# Editing an antibody Fv against a Leyella stercorea leucine-rich repeat protein

Target, a leucine-rich repeat domain-containing protein (possibly a single domain of it): MFNKDKTTLIAYISKEKNYIIPNSVTNIGDGAFWDCESLTSINIPDGVTNIGNGAFLGCKLLTNINIPDGVTNIGNAAFCGCESLTSINIPNSVTAIGNWAFEECKNLPSKTKSDIINRFGKEAFDS

Starting Fv: VH: EVQLVESGGGLVQPGGSLRLSCAASGFTVSRLAFHWVRQAPGKGLEWVASIYDGFGMTSYADSVKGRFTISADTSKNTAYLQMNSLRAEDTAVYYCARDNKRLSRGYDQYLAYWGQGTLVTVSS VL: DIQMTQSPSSLSASVGDRVTITCRASQSVGNKLAWYQQKPGKAPKLLIYSATNLHSGVPSRFSGSRSGTDFTLTISSLQPEDFATYYCQQAVNGLVTFGQGTKVEIK

Backbone model:
């Protein structure tokens, strides 16, 4: 489901393992992939600048995700409960990460967690 | 002891407004969502709205979208339901409820805690 | 939108009877289903969460099961305090839906 000009992905309701986000999307909306528990991978289009609050909340099987260089904001709880996530690179363009953005990301390496904390503060993981 | 106490119900004319409050106390788990569920006289349960205040997320039933606004004050552990443009079909007991816990970390909505309800009557 | 179809809408039973109530989701909800009991003039009470898990303090005569999109609440031996209305409930993507309810009455 999209806004009028298809620049904001508002909600993905399908239960598929994979989904191709249209290249017109510049904003991944709040809760866009909330509880998409079958999703194992996803590519975020290069034009995306914002990942909303809870955008991937509860994507338990998501193993990796690439954040494109244009993203400036990652919302509160954006990857909360991504229990299978083993890697994520946060590009230098990101200036803001919300509280609990990576809470319950149980499989992130300690080094990756430390790097995120050093850059953005412990609130990204504060439970 | 965990408690939820609703307040703010009453008699209001069609087209009017009312604000409900839900005060929570005794909860040790942070960031449990707040939910409003209503029950018209002699009818079943109908979900109205949810707020995940720590995450800045809300959701609404289609029947109330654009008319009702859920909000919360985390520092007071209190949720609110602002109800505008009220209709006769909004007449119900309004319950506040909270999740059992953040089950599976997917924030499943299992409403383990319920208040006593507050009656809203919309009548001319 | 996910519709929850609950059946029967009412039933009559005697103390000691085995009672089953079904709830069908219009599409897959996984195990994201709960069961509630409500007595007149009282708030609902959670019985079962995640389709099969017994909530704390709920008697073991209550159980939940799933087969695909069909969910069942079973009371193995009905007690006098079990005469109530029962609701199923699902929630996916922050949208919550209740079944229409099943009233369990004394025969």
């Amino acid at each position: 489901m999209f806004n009028k000009d298809k620049t904001t992905l508002i909600a993905y309701i399908s239960k598929e393992k994979n989904y191709i986000i249209p290249n017109s999307v510049t904003n991944i909306g709040d809760g866009a992939f909330w509880d998409c528990e079958s999703l194992t991978s996803i590519n975020i289009p290069d034009g995306v600048t914002n990942i909303g609050n809870g955008a991937f909340l509860g994507c338990k099987l998501l193993t990796n995700i690439n954040i494109p260089d244009g993203v400036t904001n990652i919302g509160n709880a954006a990857f909360c409960g991504c229990e299978s996530l083993t890697s994520i690179n946060i590009p230098n363009s990101v200036t803001a990460i919300g509280n609990w953005a990576f809470e319950e990301c149980k499989n992130l390496p300690s080094k990756t967690k430390s790097d995120i904390i050093n850059r953005f503060g412990k609130e990204a993981f504060d439970s | 002891e965990v408690q939820l106490v609703e307040s703010g119900g009453g008699l209001v004319q069609p087209g009017g407004s009312l604000r409900l409050s839900c005060a929570a106390s005794g909860f040790t788990v942070s960031r449990l969502a707040f939910h409003w569920v209503r029950q018209a006289p002699g009818k079943g349960l109908e979900w109205v709205a949810s707020i995940y205040d720590g995450f800045g997320m809300t959701s609404y039933a289609d029947s109330v979208k654009g008319r009702f606004t859920i909000s919360a004050d985390t520092s007071k552990n209190t949720a609110y339901l602002q109800m505008n443009s009220l209709r006769a079909e909004d007449t119900a007991v309004y319950y506040c409820a909270r999740d059992n816990k953040r089950l599976s970390r997917g924030y499943d909505q299992y409403l383990a805690y319920w208040g006593q309800g507050t009656l809203v009557t919309v009548s001319s | 939108d996910i519709q929850m179809t609950q059946s029967p809408s009412s039933l009559s039973a005697s103390v000691g009877d085995r009672v089953t109530i079904t709830c069908r989701a219009s599409q897959s909800v996984g195990n994201k289903l709960a069961w509630y009991q409500q007595k007149p003039g009282k708030a609902p009470k959670l019985l079962i969460y995640s389709a099969t898990n017994l909530h704390s303090g709920v008697p073991s005569r209550f159980s939940g099961s799933r087969s695909g999109t069909d969910f069942t609440l079973t009371i193995s031996s009905l007690q006098p305090e079990d005469f109530a209305t029962y609701y199923c409930q699902q929630a996916v993507n922050g949208l919550v839906t209740f079944g229409q309810g099943t009233k369990v009455e004394i025969k």

The site lay on target loops, where exposed W34 and W100 sat among acidic residues such as D35, E37, E103 and E104. Heavy CDR2 covered W34, N53, G54 and A77, while heavy R31, R102 and R105 and light K32 formed salt bridges. Numbering is sequential along each chain, and residues without a heavy or light label belong to the target.

All structures and outcomes here were computed by a predictive model, and none was confirmed by experiment. Each trial was compared with the reference, meaning the best design up to that point.

## The charged rim and light CDR3

Trial 1 was heavy S104D + light G94S. The serine had no steady contact, and the glycine only grazed W34. Predicted affinity was much lower, and the model could not place the Fv with confidence. The aspartate may have been repelled by the acidic surface around E103, or the light loop may have needed glycine's flexibility.

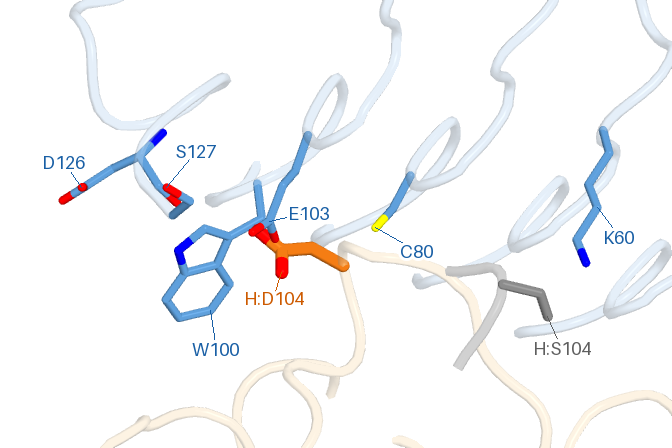
Heavy S104D laid onto the reference pose near W100, E103 and D126, with the old side chain gray, the new one orange and target residues blue. Dashes in these pictures mark polar contacts in a single prediction; the discussion ignores those that don't recur across predictions.

In trial 2, heavy R31E + light G94R replaced an arginine that lay against W100 and paired with E103, along with the same glycine beside W34. Predicted affinity fell, and no reliable pose emerged. Charge reversal plausibly turned attraction to E103 into repulsion, although the bulky light-chain arginine could also have contributed.

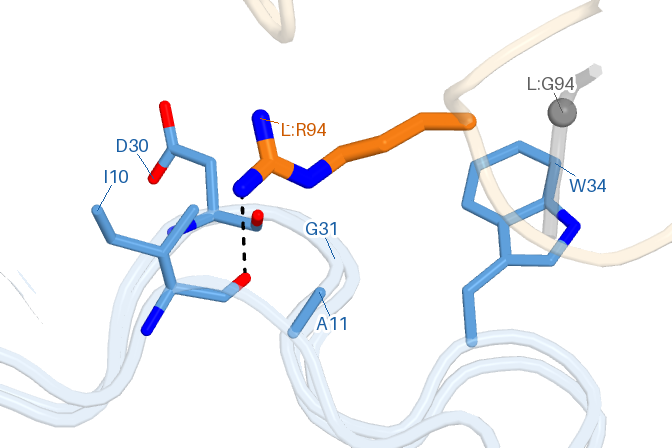
Light G94R with target D30, G31 and W34.

Trial 3, heavy R31K + heavy M57D, changed that arginine again, plus the methionine resting on W34, N53 and G54. The result was far lower predicted affinity and an uncertain pose. Lysine preserved the charge, so suspicion fell more on the aspartate, which would be costly to bury against a tryptophan and near D30.

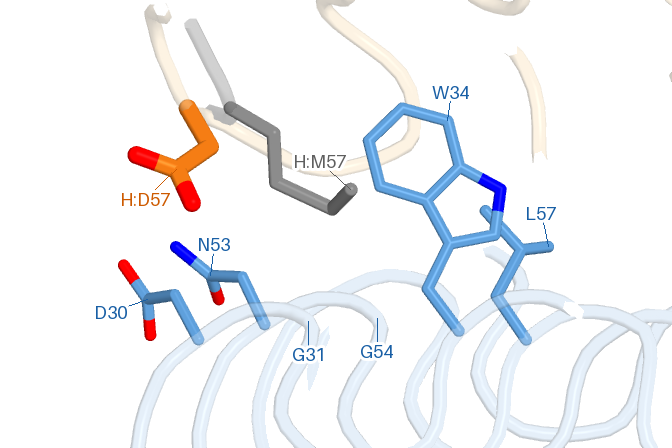
Heavy M57D laid onto the reference pose, with target D30, W34, N53 and G54.

## Heavy CDR2 and the neighbouring light loop

Trial 4 combined heavy F55Y + heavy M57L. The phenylalanine had touched A77 and W100 and made a backbone hydrogen bond to N53, while the methionine covered W34, N53 and G54. Predicted affinity was higher, and this became the reference.

Heavy Y55 kept only the A77 contact, and heavy L57 lay against D30, W34 and G54. Elsewhere, heavy R31 and R102 reached D126, and heavy Y107 hydrogen-bonded to E83. Leucine may have offered a less flexible hydrophobic fit, but neither edit was tested alone.

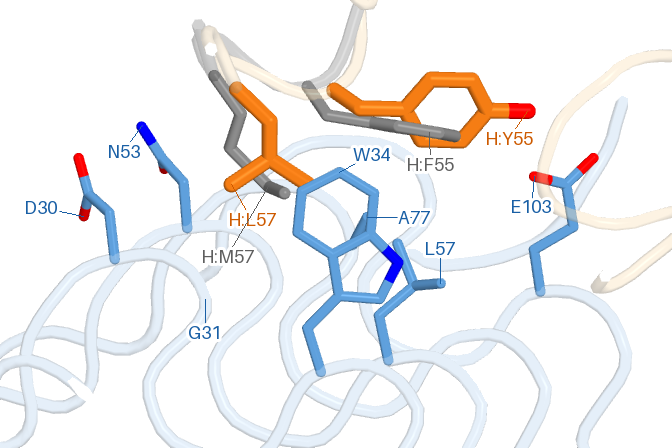
Heavy F55Y + heavy M57L among target D30, W34, N53, A77 and E103.

Heavy Y52N + light N93R made up trial 5. The tyrosine had rested on W34, and the asparagine had a backbone hydrogen bond to D35. Predicted affinity was about unchanged, so the reference stayed. Light R93 kept that bond, lay against W34 and bonded to the backbone of G31, A32 and W34. Heavy N52 made no steady contact, and heavy L103 left W34 and target L57, so gains and losses may have cancelled.

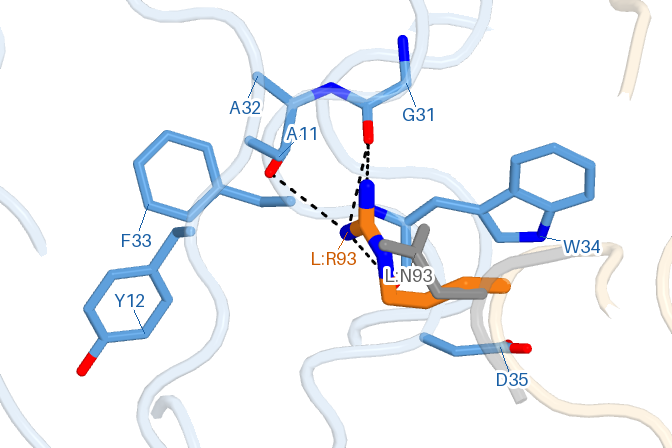
Light N93R with target G31, A32, W34 and D35.

Trial 6 tried heavy Y55L + light V92N, replacing the ring on A77 and a valine that brushed D35. This lowered predicted affinity. Heavy L55 touched A77 and W100 and restored the backbone bond to N53, while light N92 only skimmed K15 and D35. The links to D126 and E83 disappeared, suggesting that local contacts came at a cost to the wider fit.

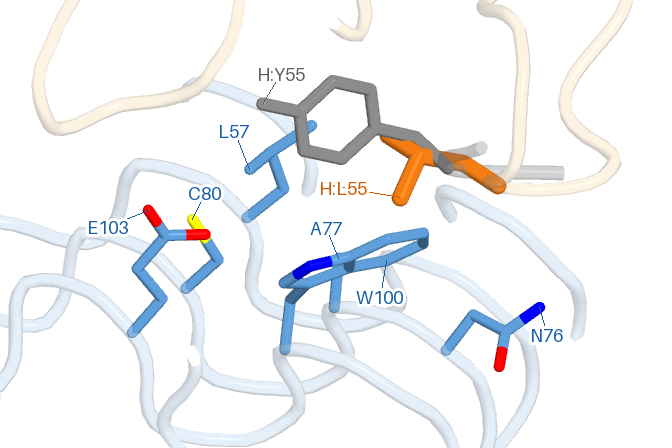
Heavy Y55L with target A77, W100 and E103.

In trial 7, heavy G56Y + light V92I enlarged a glycine in slight contact with D30 and N53 and the valine near D35. Predicted affinity dropped sharply. The pose shifted and the D126 salt bridges broke, while heavy Y56 merely grazed D30, N53 and N76, and light I92 grazed I13. The heavy CDR2 turn may have lacked room for a large side chain.

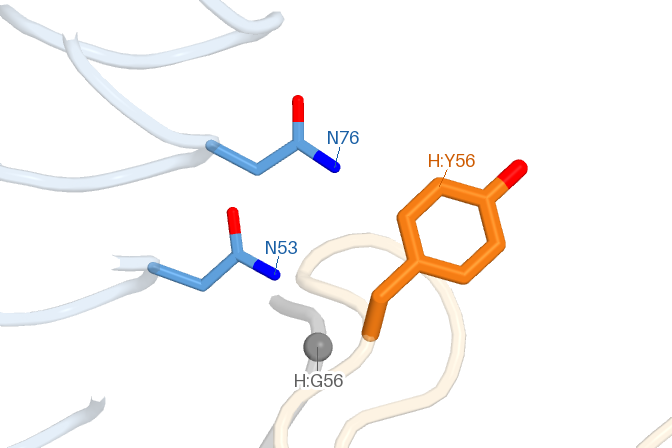
Heavy G56Y beside target N53 and N76.

Trial 8 was heavy L57P + light G94D. The leucine had covered D30, W34 and G54, and the glycine had sat at the edge of W34 and D35. Predicted affinity was far lower, with no dependable pose. Proline could have distorted heavy CDR2, and aspartate could have repelled D35. Every trial that replaced light G94 lost ground, but each carried another suspect edit.

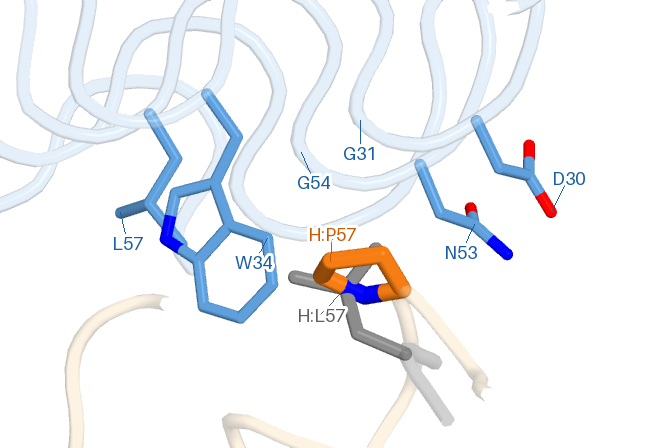
Heavy L57P with target D30, W34 and G54.

## Around E103 and D35

Trial 9, heavy R102N + light N93G, changed an arginine bridging to E103 and D126 and the asparagine whose backbone bonded to D35. Predicted affinity held roughly level, and neither edit was kept. Heavy N102 had no steady contact, but light G93 retained the D35 bond, which needed no side chain. Heavy Y55 gained W100 and a hydrogen bond to E103, perhaps offsetting the lost salt bridges.

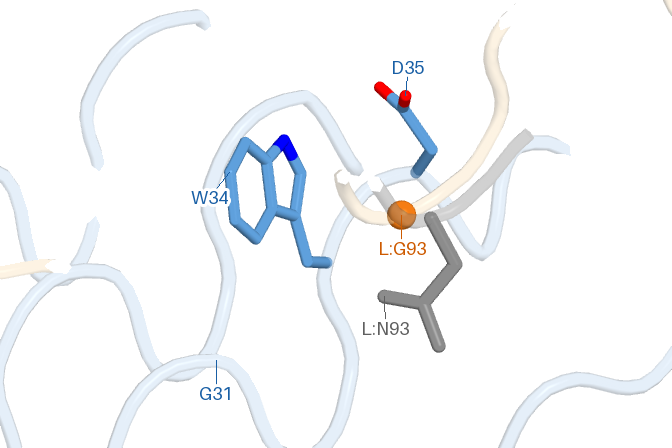
Light N93G with target G31, W34 and D35.

For trial 10, heavy R31Q + light V92K replaced the arginine on W100, E103 and D126 and the valine bordering D35. Predicted affinity went down. Heavy Q31 still lay on W100 but could not form salt bridges, and light K92 hardly engaged D35. The likeliest reading was that charge mattered at heavy 31, and that a poorly paired lysine elsewhere could not replace it.

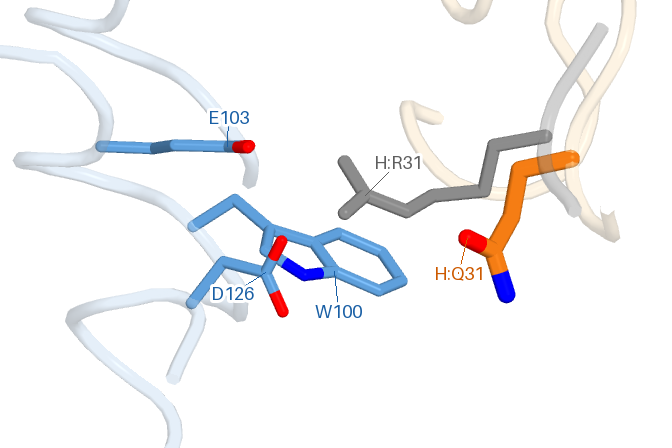
Heavy R31Q with target W100, E103 and D126.

Trial 11 paired heavy Y52N + light N93G, again altering the ring on W34 and the residue bonded to D35. Predicted affinity rose, making this the new reference. Heavy N52 had no steady contact, and light G93 kept its backbone bond. Heavy Y55 gained W100 and E103, and heavy G56 made a backbone bond to N53.

This design differed from trial 5 only at light 93, so alongside heavy N52, glycine did better than the more extensively bonded arginine. Smaller side chains may have let the loops settle more comfortably around W34.

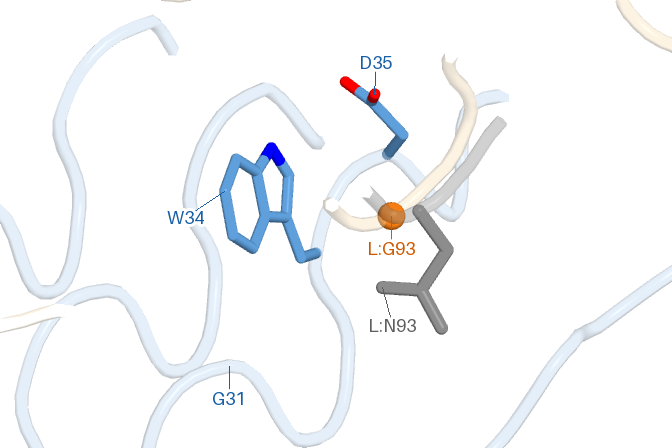
Light N93G beside target W34 and D35, with G31 also drawn.

## Heavy CDR3 and the edges of the site

Trial 12 was heavy R102N + heavy G106P, and neither old residue had a steady contact in the current reference. Predicted affinity was higher, and both edits were carried forward. Heavy N102 stayed clear of the target, and heavy P106 just grazed E103 and E104. Heavy Y107 lost its bond to E83, while heavy D108 no longer sat close to the like-charged D35. Proline may have stiffened the loop in a useful shape, though its effect was not isolated.

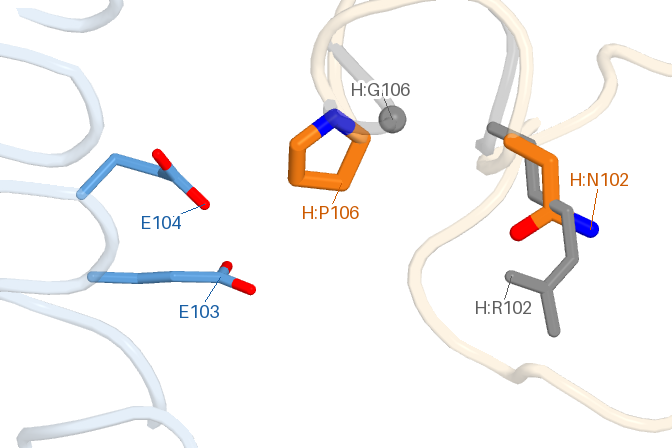
Heavy R102N + heavy G106P near target E103 and E104.

In trial 13, heavy V29Y + heavy S30N changed a valine with no steady contact and a serine at the fringe of W100. There was no clear change in predicted affinity, and the reference stood. Heavy Y29 only brushed E103, and heavy N30 only brushed W100. Both were probably too peripheral to add much.

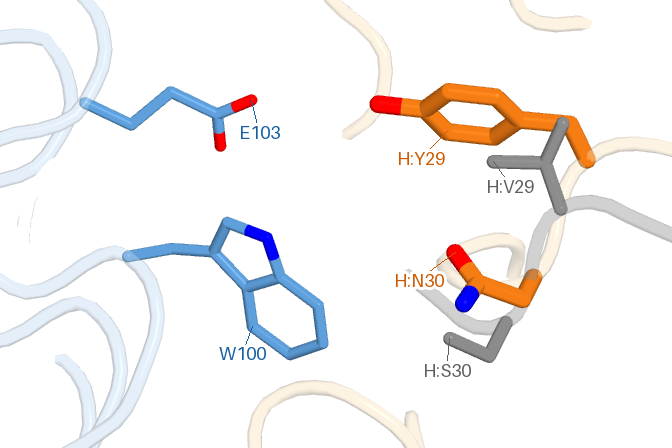
Heavy V29Y + heavy S30N with target W100 and E103.

Trial 14, heavy S30T + heavy Y107W, changed the same serine and a tyrosine lying across target L57, G58, C80 and G81. Predicted affinity stayed about the same, so the edits were dropped. Heavy T30 remained marginal, while heavy W107 covered the same patch and added W34. The shallow surface seemed to accept either ring, although heavy D108's return toward D35 may have offset a gain.

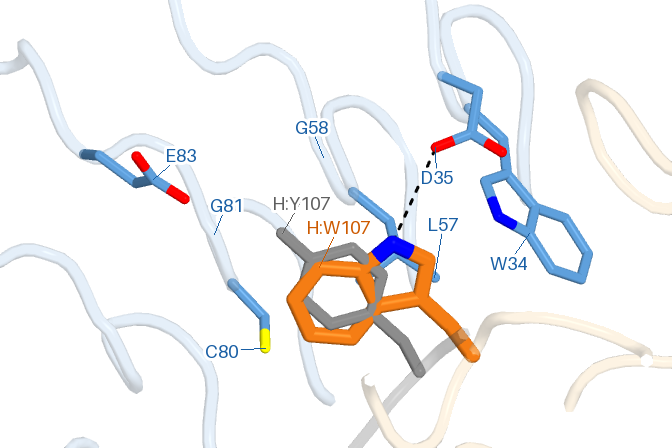
Heavy Y107W with target W34, L57, G58, C80 and G81.

Heavy G54K + light V92F followed in trial 15, replacing a glycine that skimmed N76 and W100 and the valine near D35. The variant matched the reference in predicted affinity, more or less, and was not adopted. Heavy K54 lay on W100, and light F92 on I13 and D35. Heavy D108 again approached D35, but the contacts did not clearly explain why the added packing brought nothing.

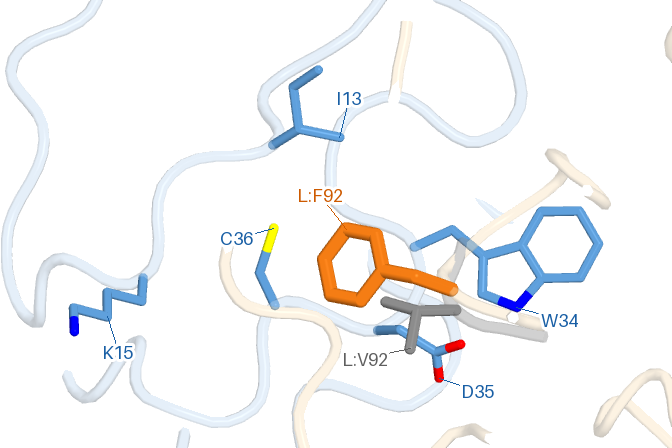
Light V92F with target I13, K15 and D35.

## The W34 and N53 patch

Trial 16 was heavy L57K + heavy P106K. The leucine had covered D30, W34, N53 and G54, and the proline had bordered E103 and E104. Predicted affinity was much lower, and the pose became unreliable. Positive charge evidently did not suit every position on this acidic target. Burying a lysine, loosening heavy CDR3, or both could have been responsible.

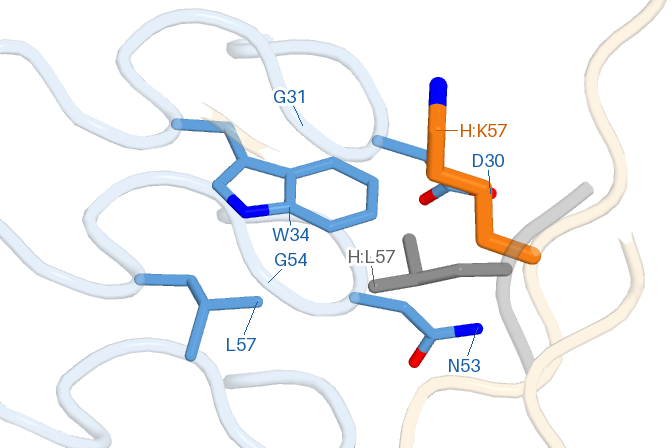
Heavy L57K laid onto the reference pose, with target D30, W34, N53 and G54.

Trial 17, heavy G56L + heavy L57Q, replaced the glycine whose backbone bonded to N53 and that same leucine. Predicted affinity fell steeply, and the model found no convincing placement. Bulk at heavy 56 may have disrupted the turn, as suspected with tyrosine, while polar glutamine was probably a poor cover for W34.

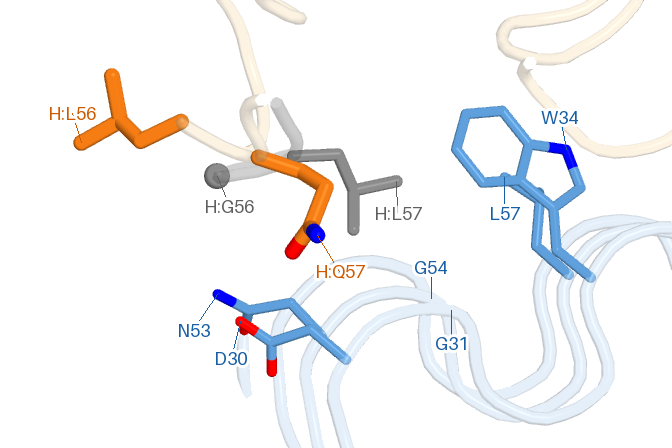
Heavy G56L + heavy L57Q laid onto the reference pose, with target D30, W34, N53 and G54.

## What the target wants from a binder

The best design came from trial 12 and carried heavy Y52N + F55Y + M57L + R102N + G106P, with light N93G. Its predicted affinity was much higher than the starting Fv's, and its interface was modelled with confidence.

Final Fv: VH: EVQLVESGGGLVQPGGSLRLSCAASGFTVSRLAFHWVRQAPGKGLEWVASINDGYGLTSYADSVKGRFTISADTSKNTAYLQMNSLRAEDTAVYYCARDNKNLSRPYDQYLAYWGQGTLVTVSS VL: DIQMTQSPSSLSASVGDRVTITCRASQSVGNKLAWYQQKPGKAPKLLIYSATNLHSGVPSRFSGSRSGTDFTLTISSLQPEDFATYYCQQAVGGLVTFGQGTKVEIK

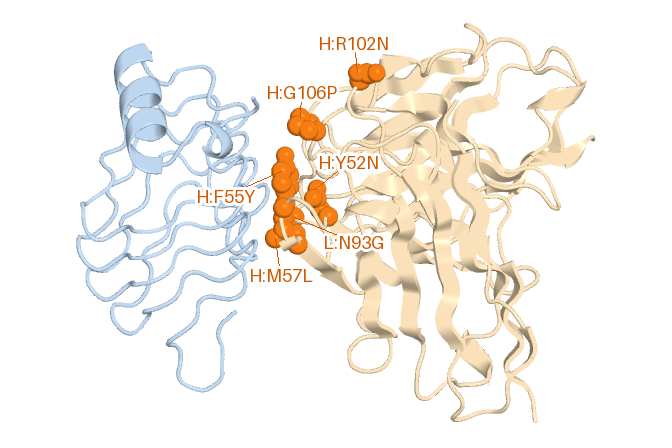
The final complex, with the target pale blue, the binder pale orange and side chains that differ from the start as orange spheres.

The predictions favored a nonpolar and aromatic center. That meant leucine at heavy 57 against W34, tyrosine at heavy 55 on target L57, A77 and W100 with a hydrogen bond to E103, and tyrosine or tryptophan at heavy 107 over G58, C80 and G81. Glycines at heavy 56 and light 93 supplied backbone bonds to N53 and D35, and proline at heavy 106 may have braced its loop.

Around the rim, they favored positive side chains with acidic partners: heavy R31 with E103, heavy R105 with E37 and E83, and light K32 with D35 and E37. Of these, only heavy R31 was varied, and all its replacements came in designs with lower predicted affinity.

They argued against new acidic residues, bulk at heavy 56, polar or charged residues or proline at heavy 57, and replacing light G94. Extra packing at the edges brought no clear benefit. Because every trial changed two residues, these preferences remain inferences from paired edits.